Minibinder variants against a dihydroneopterin aldolase/epimerase domain-containing protein

The target was a dihydroneopterin aldolase/epimerase domain-containing protein from Alphaproteobacteria.

Target sequence: MSAAPSTVSIAMRGVELNVRIGEHAWEKIEAQRLHLELTLQFGFHAYNERHGSYVNYDPLRVFLKALEERPHTERIETLARDILFACFELTPAERVELSISKPDIFPEMQGVGLRYDVTRSDFGA

Starting binder sequence: SYRETFRRMRKLIDKVEDELLYQYAYLILFIFFVTGDERMEDALVELLREGEEGKMTDEEMKKLVRRYAKEVGLSEEEFEKLLKRAKQ

Predicted structure:
């Protein structure tokens, strides 16, 4: 078994936004809650060489909040791709884990959503 | 494309040293992120050209960006929210 390289991760947990999202007619009436969790993963040595042990995540934080100002998006996949793109463009992350869900969509469950675990190379392919 | 335009804009912003100019350049990028309208790249180019070497005040920069924001369909309320975030 080959040794996995050492990593550094930044986690943005419990992100709650109110976003105009969804394909159902009743979803198009008003914004709904959207729950996000993000993990940005960096190679340990590349992280320390490139940024002196610092990655500024504030631009990404602001871009996530700006999603609340977007006009209605029908598919959650569209929003997720734009979030992943922002992660890779605004940070040197080599891998992003994204969980995105609609917690209020159906009363019989805690939500419906998508989970991504994507490398920079696969996203750029 | 959207991605190519975002990358070009971000690279221009990375070269900005003046804090006030930087804040408004990022505001333009936020508006592009929200609207997807490539005219915001024109806004960025104009801002950087006209704001070079302290030639523009805060109010002049705000007026320039507000004009483009209106052109791309952003409401005044949405503009003010993004502006506040860019200033934080």
């Amino acid at each position: 078994m080959s040794a996995a390289p050492s990593t550094v991760s930044i986690a943005m947990r419990g992100v709650e936004l109110n976003v105009r999202i969804g394909e159902h007619a009743w979803e198009k009436i008003e914004a709904q809650r959207l729950h996000l969790e993000l993990t940005l993963q960096f190679g340990f040595h590349a992280y320390n060489e490139r940024h002196g042990s610092y990655v500024n995540y504030d631009p990404l934080r602001v871009f996530l909040k700006a999603l609340e100002e977007r006009p209605h998006t029908e598919r959650i996949e569209t929003l997720a791709r734009d979030i992943l793109f922002a992660c890779f463009e605004l940070t040197p992350a080599e891998r992003v884990e994204l969980s995105i869900s609609k917690p209020d969509i159906f009363p019989e469950m805690q939500g419906v959503g998508l989970r991504y675990d994507v490398t920079r190379s696969d996203f750029g392919a | 494309s959207y991605r190519e335009t975002f990358r070009r804009m971000r690279k221009l912003i990375d070269k900005v040293e003046d804090e006030l100019l930087y804040q408004y350049a990022y505001l333009i990028l936020f508006i592009f992120f929200v609207t997807g309208d490539e005219r915001m790249e024109d806004a960025l180019v104009e801002l950087l050209r006209e704001g070079e070497e302290g030639k523009m005040t805060d109010e002049e920069m705000k007026k320039l960006v507000r004009r483009y924001a209106k052109e791309v369909g952003l409401s005044e309320e949405e503009f003010e929210k993004l502006l506040k975030r860019a200033k934080q």

All structures and outcomes were computed rather than measured, with each effect judged by comparing predicted interfaces.

1. Versus the template (the best design so far, here the starting binder), the R85K mutant was predicted to be an equally good binder. On binder helix 5, Arg85 had rested against target Lys65 and formed salt bridges with target Glu68 and Glu69. Lysine kept the positive charge and lost only the Glu68 bridge, which appeared dispensable. The template stayed unchanged.

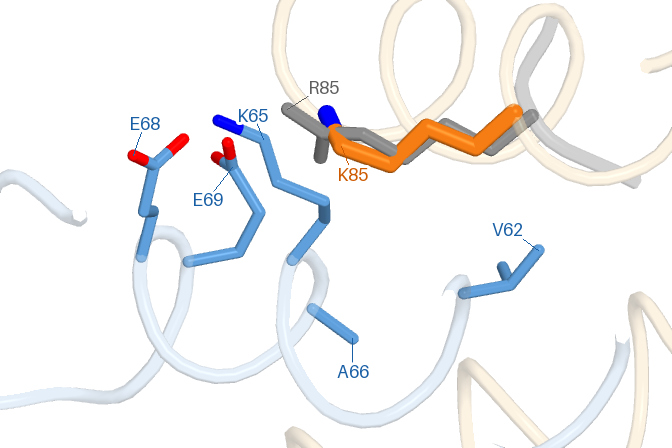
R85K near target Lys65, Glu68 and Glu69, with the old side chain in gray, the new one in orange and target residues in blue. These views use one predicted model apiece and draw its polar contacts as dashes; the discussion ignores those that don't recur across predictions.

2. Once R3E was made, the modelled interaction with the target was about as strong as in the template. Arg3, on binder helix 1, had lain against target Phe85. Glutamate maintained that contact and paired its negative charge with target Arg81. The new salt bridge brought no clear benefit, suggesting that this position accepted either charge, and the mutation was not retained.

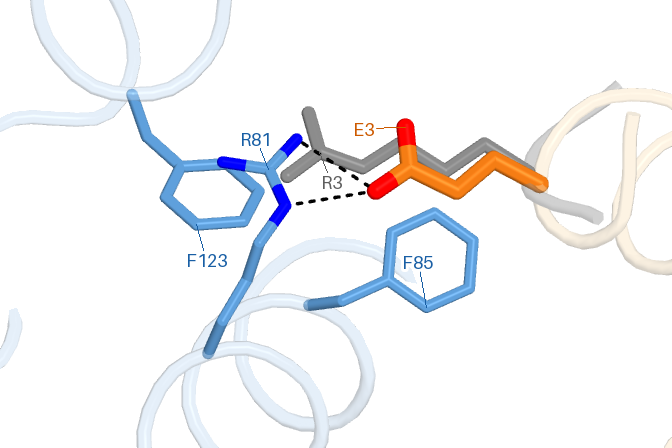
R3E with target Arg81, Phe85 and Phe123.

3. Set against the template, R85Q roughly matched it in the predictions. The neutral glutamine still touched target Lys65 but gave up the salt bridges to target Glu68 and Glu69, while binder Tyr2 gained a hydrogen bond to target Arg70. A positive charge at binder position 85 therefore seemed optional, although the distant hydrogen bond may have offset a loss.

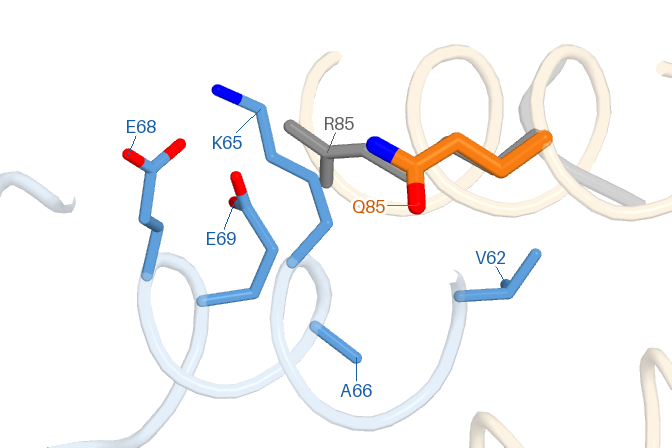
R85Q beside target Lys65, Glu68 and Glu69.

4. Compared with the template, the F6W mutant was predicted to bind far more weakly. Phe6 of binder helix 1 had nestled among target Phe63, Phe85, Glu89 and Leu90. With tryptophan, the binder could not be placed reliably on the target. The larger double ring probably did not fit this mostly hydrophobic pocket.

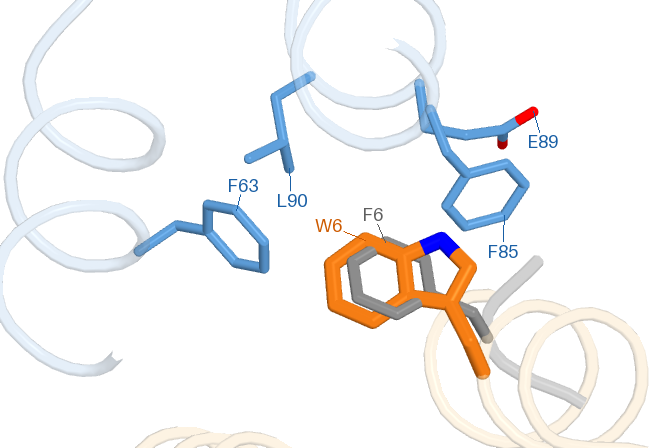
F6W among target Phe63, Phe85, Glu89 and Leu90.

5. With L29V in place, the predicted interaction was severely undermined. Leu29, on binder helix 2, had made no consistent contact with the target, yet the mutant had no dependable binding mode, so the contacts did not explain the result. Valine branches next to the backbone and favors helices less than leucine does, which may have disturbed the binder's own structure.

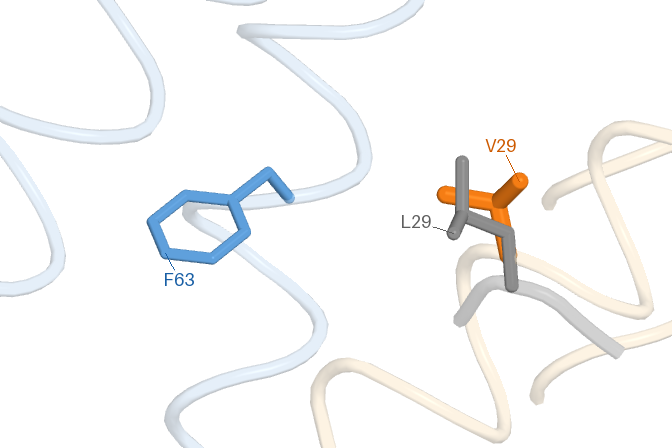
L29V near target Phe63.

6. The double mutant L29I/F30M fell far below the template in the predictions. On binder helix 2, Phe30 had leaned on target Val62, while Leu29 had no regular partner. No trustworthy complex emerged after the change. Isoleucine shares valine's branching and may have caused a similar problem, but its effect could not be separated from that of the methionine.

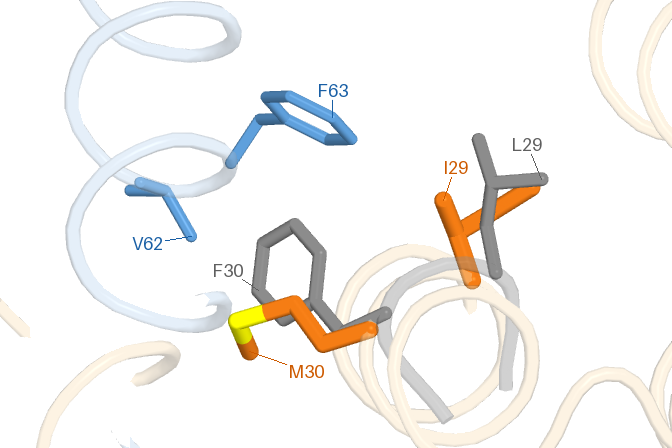
L29I/F30M with target Val62 and Phe63.

7. Versus the template, the I28T mutant was expected to bind about equally well. Neither isoleucine nor threonine at this site on binder helix 2 engaged the target consistently, which may explain the tolerance. Elsewhere, binder Tyr2 acquired a hydrogen bond to target Arg70, and binder Tyr26 lost touch with target Pro59.

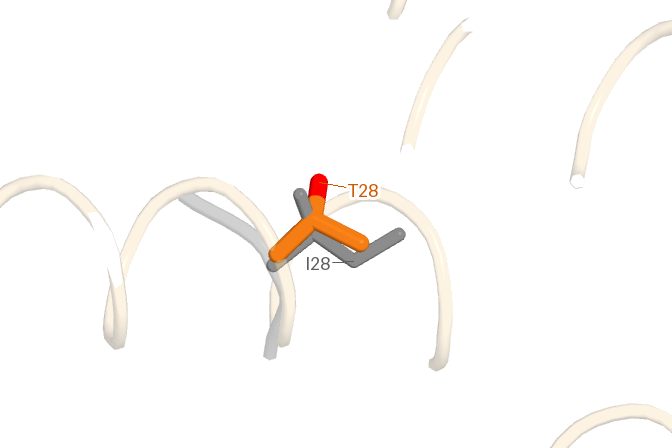
I28T, with no target residue close enough to be drawn.

8. Once F33Q/E78H was introduced, the computed interaction was greatly weakened. Phe33 on binder helix 2 had packed against target Phe63 and Leu67. Glu78 on binder helix 5 had formed a salt bridge with target Arg20 while lying near the like charge of target Glu69. The mutant's placement was uncertain. Putting a polar amide against a hydrophobic patch was a plausible cause, but neither mutation was tested alone.

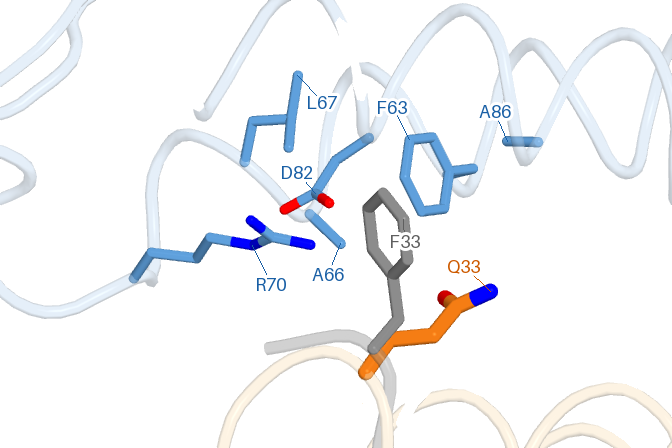
F33Q with surrounding target residues, including Phe63, Ala66, Leu67 and Arg70.

9. In the predicted ranking, R10K outperformed the template. Arg10 on binder helix 1 had donated a hydrogen bond to the backbone of target Glu89 and touched target Leu90. Lysine retained only the Leu90 contact, so the contacts offered no clear reason for the gain, though its slimmer tip may have been easier to accommodate. This mutant became the template.

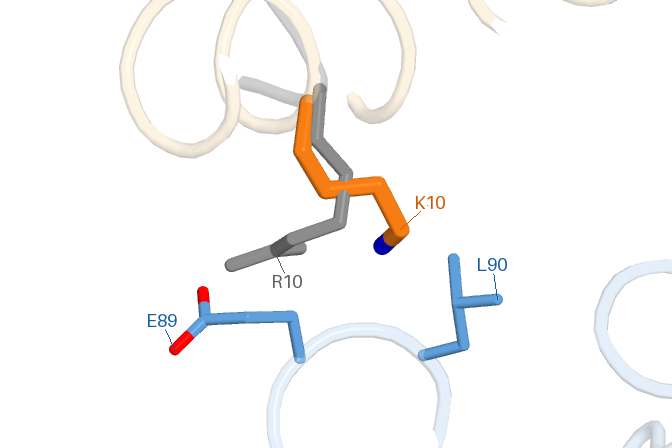
R10K beside target Glu89 and Leu90.

10. Relative to the new template, the L29F/R85T mutant was predicted to be the stronger binder. Binder Leu29 had by now come to rest on target Phe63, whereas phenylalanine only grazed target Leu90. Threonine at binder position 85 stayed against target Lys65 but lacked arginine's contact with target Val62 and its salt bridges to target Glu68 and Glu69. Across the interface, binder Tyr2 gained a hydrogen bond to target Arg70, binder Phe30 reached target Ala66, and binder Lys81 formed a salt bridge with target Glu69. Meanwhile, binder Phe33 left target Leu67 and Arg70, and binder Leu82 left target Ala66. The benefit may have come from this broad resettling, and neither mutation could be credited alone. Both were carried forward.

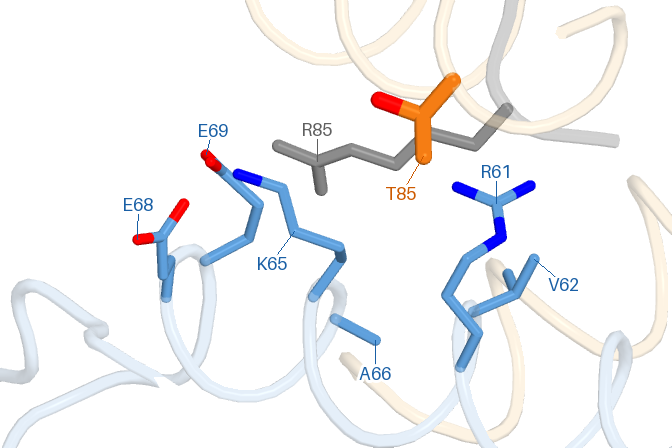
R85T near target Val62, Lys65, Glu68 and Glu69.

11. After Y2G, the modelled interaction was much weaker. Tyr2 on binder helix 1 had hydrogen-bonded to target Arg70 and lain against target Phe85, and glycine offered no lasting contact. Binder Phe6 also lost target Phe63, and binder Phe30 lost target Ala66. Removing the ring and its hydroxyl probably cost an anchor, and glycine's flexibility may have loosened the start of the helix.

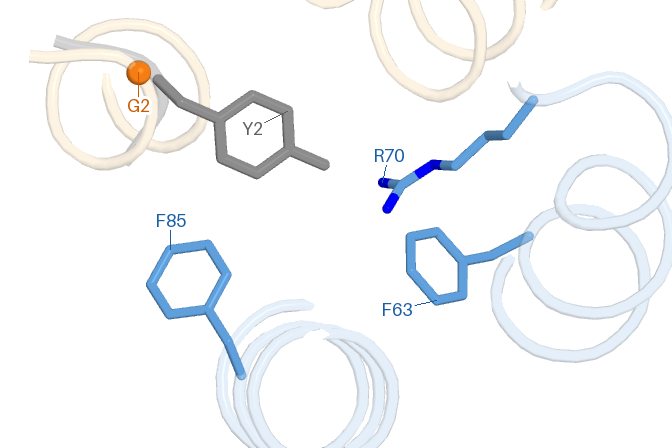
Y2G with target Phe63, Arg70 and Phe85.

12. The T85W mutant stood about level with the template in the predictions. Binder Thr85 had touched target Lys65, while tryptophan lay on target Arg61 and Val62. Binder Arg3 gained a salt bridge to target Asp82, binder Phe33 reached target Val62, and binder Phe30 exchanged target Ala66 for Pro59. However, binder Tyr2 let go of target Arg70 and Phe85. Gains and losses apparently balanced, and threonine was kept.

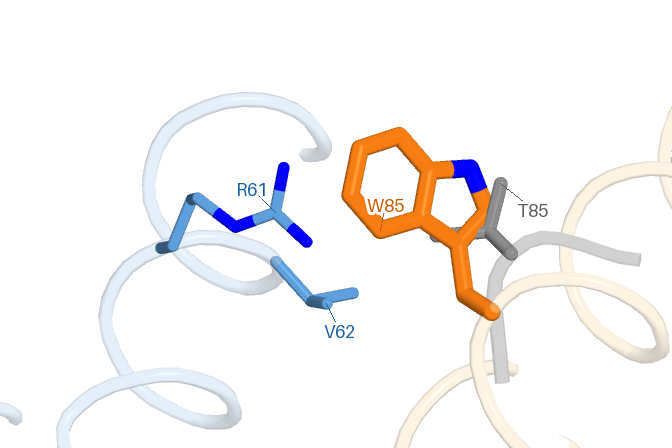
T85W beside target Arg61 and Val62, with the old binder laid onto the new pose.

13. Versus the template, the R7A mutant was predicted to be the weaker binder. Arg7 on binder helix 1 had stretched across target Phe85 and Glu89, forming a salt bridge with the latter. Alanine merely brushed that glutamate, and binder Tyr2 lost its contact with target Phe85. Arginine's length and positive charge probably both suited this spot, where an aromatic ring adjoined an acidic group.

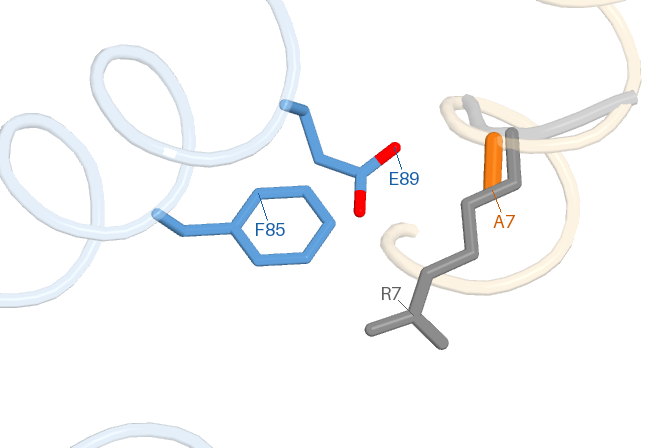
R7A next to target Phe85 and Glu89.

14. Once Y26L was made, the predicted interaction was strengthened. Tyr26 on binder helix 2 had touched only target Pro59, whereas leucine fitted against target Asp58, Pro59 and Val62. New hydrogen bonds linked binder Tyr22 to target Asn56 and, through the backbone, binder Thr85 to target Arg61. Binder Phe33 traded target Ala66 for Val62, and binder Tyr2 came off target Phe85. The more compact hydrophobic side chain may have let this part of the helix sit closer. Y26L joined the template.

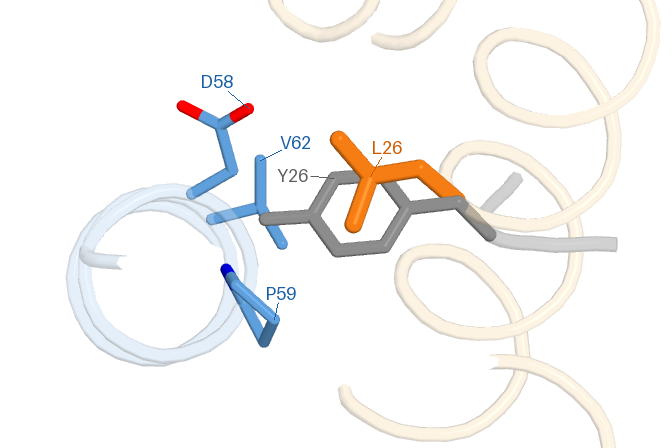
Y26L with target Asp58, Pro59 and Val62.

15. In the computed comparison, E78S underperformed the template. Binder Glu78 had no persistent target contact at this stage, while serine touched target Glu69 and hydrogen-bonded to it. Binder Phe33 and Leu82 regained target Ala66, and binder Tyr2 regained target Phe85. However, binder Tyr22 lost its hydrogen bond to target Asn56, and binder Leu26 withdrew from target Asp58 and Pro59. The new contacts seemed to be worth less than those given up along helix 2.

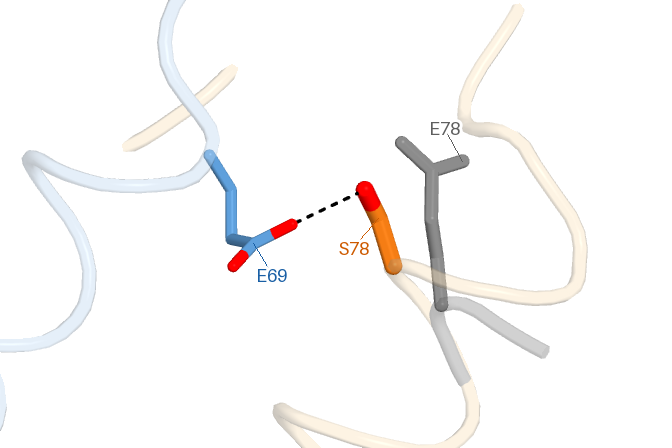
E78S beside target Glu69.

16. Compared with the template, the Y22H mutant was expected to be a far weaker binder. Tyr22 on binder helix 2 had hydrogen-bonded to Asn56 in a target loop, but histidine found no stable partner. Binder Leu26 also lost its hold on target Asp58, Pro59 and Val62. Histidine was probably too short to make a bond that helped seat this stretch of the helix.

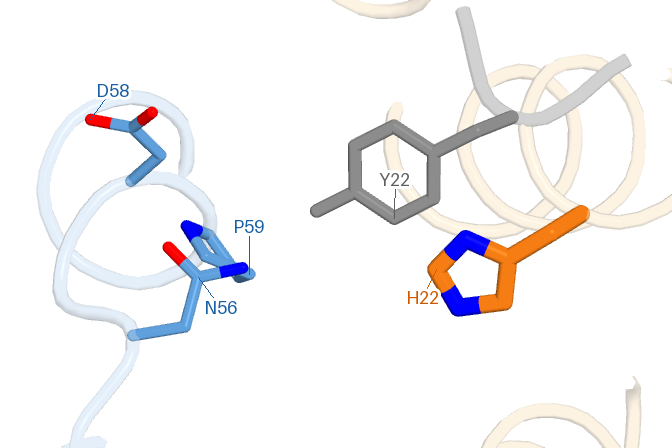
Y22H near target Asn56, Asp58 and Pro59.

17. When F6W was made in the current template, the modelled interaction was again severely undermined. Binder Phe6 had been enclosed by target Phe63, Phe85, Ala86, Glu89 and Leu90, and tryptophan left no credible docked arrangement. The mutations adopted in the meantime had apparently made no room for a larger ring.

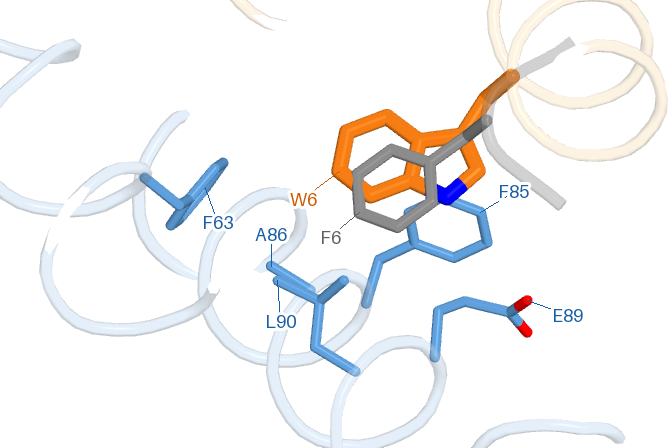
F6W among target Phe63, Phe85, Ala86, Glu89 and Leu90.

18. Set against the template, F6Y ranked far lower in the predictions. Tyrosine added only a hydroxyl to the ring of binder Phe6, yet the well-defined fit in the same pocket gave way to an unreliable complex. Together with the tryptophan results, this suggested a snug site with little tolerance for extra bulk or a buried polar group.

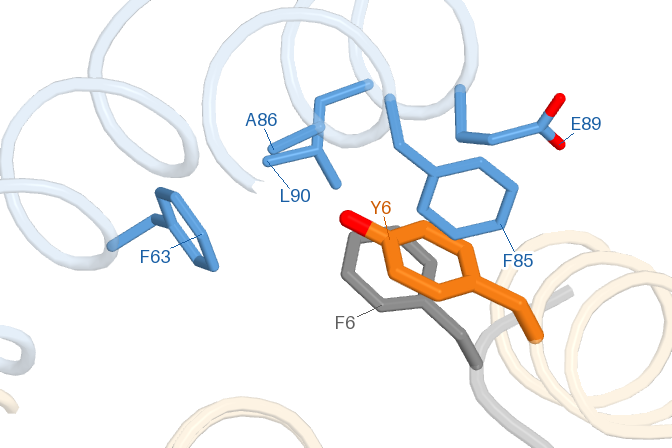
F6Y with target Phe63, Phe85, Ala86, Glu89 and Leu90.

19. Versus the template, the F30A mutant was predicted to be the stronger binder. Binder Phe30 had covered target Val62, Lys65 and Ala66, while alanine only skimmed Val62 and Ala66. Binder Phe33 and Leu82 now reached target Ala66, and binder Thr85 reached target Val62. In exchange, binder Phe6 lost target Phe63, and binder Leu26 lost target Asp58 and Val62. The bulky ring may have been holding neighboring side chains away from the target helix. The mutation was kept.

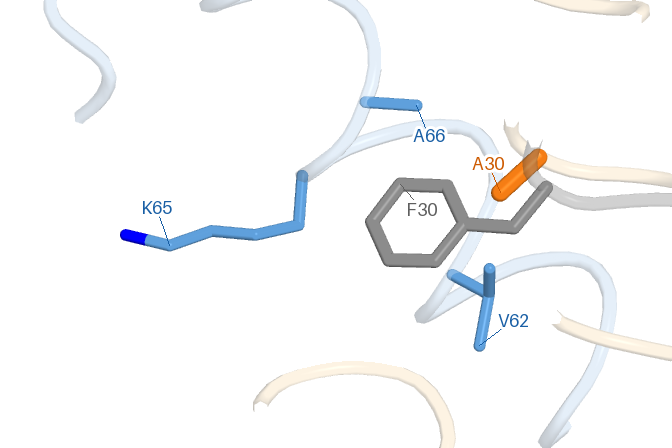
F30A facing target Val62, Lys65 and Ala66.

The best design overall carried R10K/Y26L/L29F/F30A/R85T. It was predicted to bind far better than the starting design, and its interface was modelled with confidence.

Final binder sequence: SYRETFRRMKKLIDKVEDELLYQYALLIFAIFFVTGDERMEDALVELLREGEEGKMTDEEMKKLVRRYAKEVGLSEEEFEKLLKTAKQ

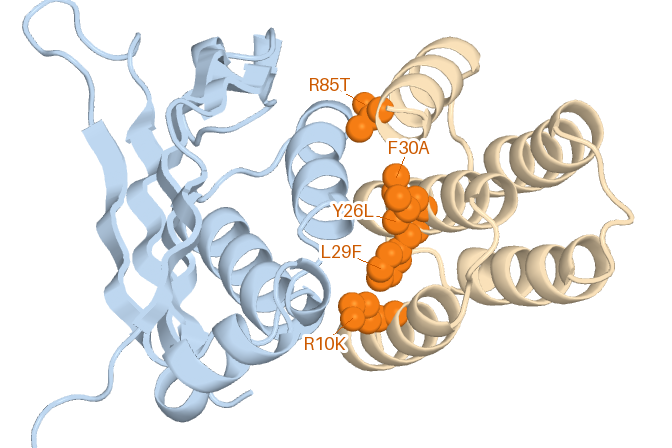
The whole final complex, with the target in pale blue, the binder in pale orange and side chains that differ from the start as orange spheres.

On binder helix 1, the predictions favored phenylalanine at position 6, seated among target Phe85, Ala86, Glu89 and Leu90. Around it they favored tyrosine at position 2 to reach target Arg70, arginine at position 7 to pair with target Glu89, and lysine over arginine at position 10 beside target Leu90.

On binder helix 2, they favored tyrosine at position 22 for its hydrogen bond to target Asn56, leucine at position 26 against target Pro59, and a small alanine at position 30 facing target Val62 and Ala66. Phenylalanine at binder positions 29 and 33 completed the hydrophobic face, the former ending up against target Leu90 and the latter against target Val62, Phe63 and Ala66, although the evidence for both came from double mutants. Binder positions 3, 28 and 85 tolerated the replacements tried, and salt bridges from positions 3 and 85 gave no clear predicted advantage.

The predictions argued against enlarging binder Phe6 or adding a hydroxyl to it, shortening binder Tyr2, Arg7 or Tyr22, and placing valine, or possibly isoleucine, at binder position 29. They also disfavored serine at binder position 78 despite its new hydrogen bond. Overall, they favored keeping the helix 1 anchors and Tyr22 intact while using smaller side chains at binder positions 26 and 30, where the binder lay along the target helix.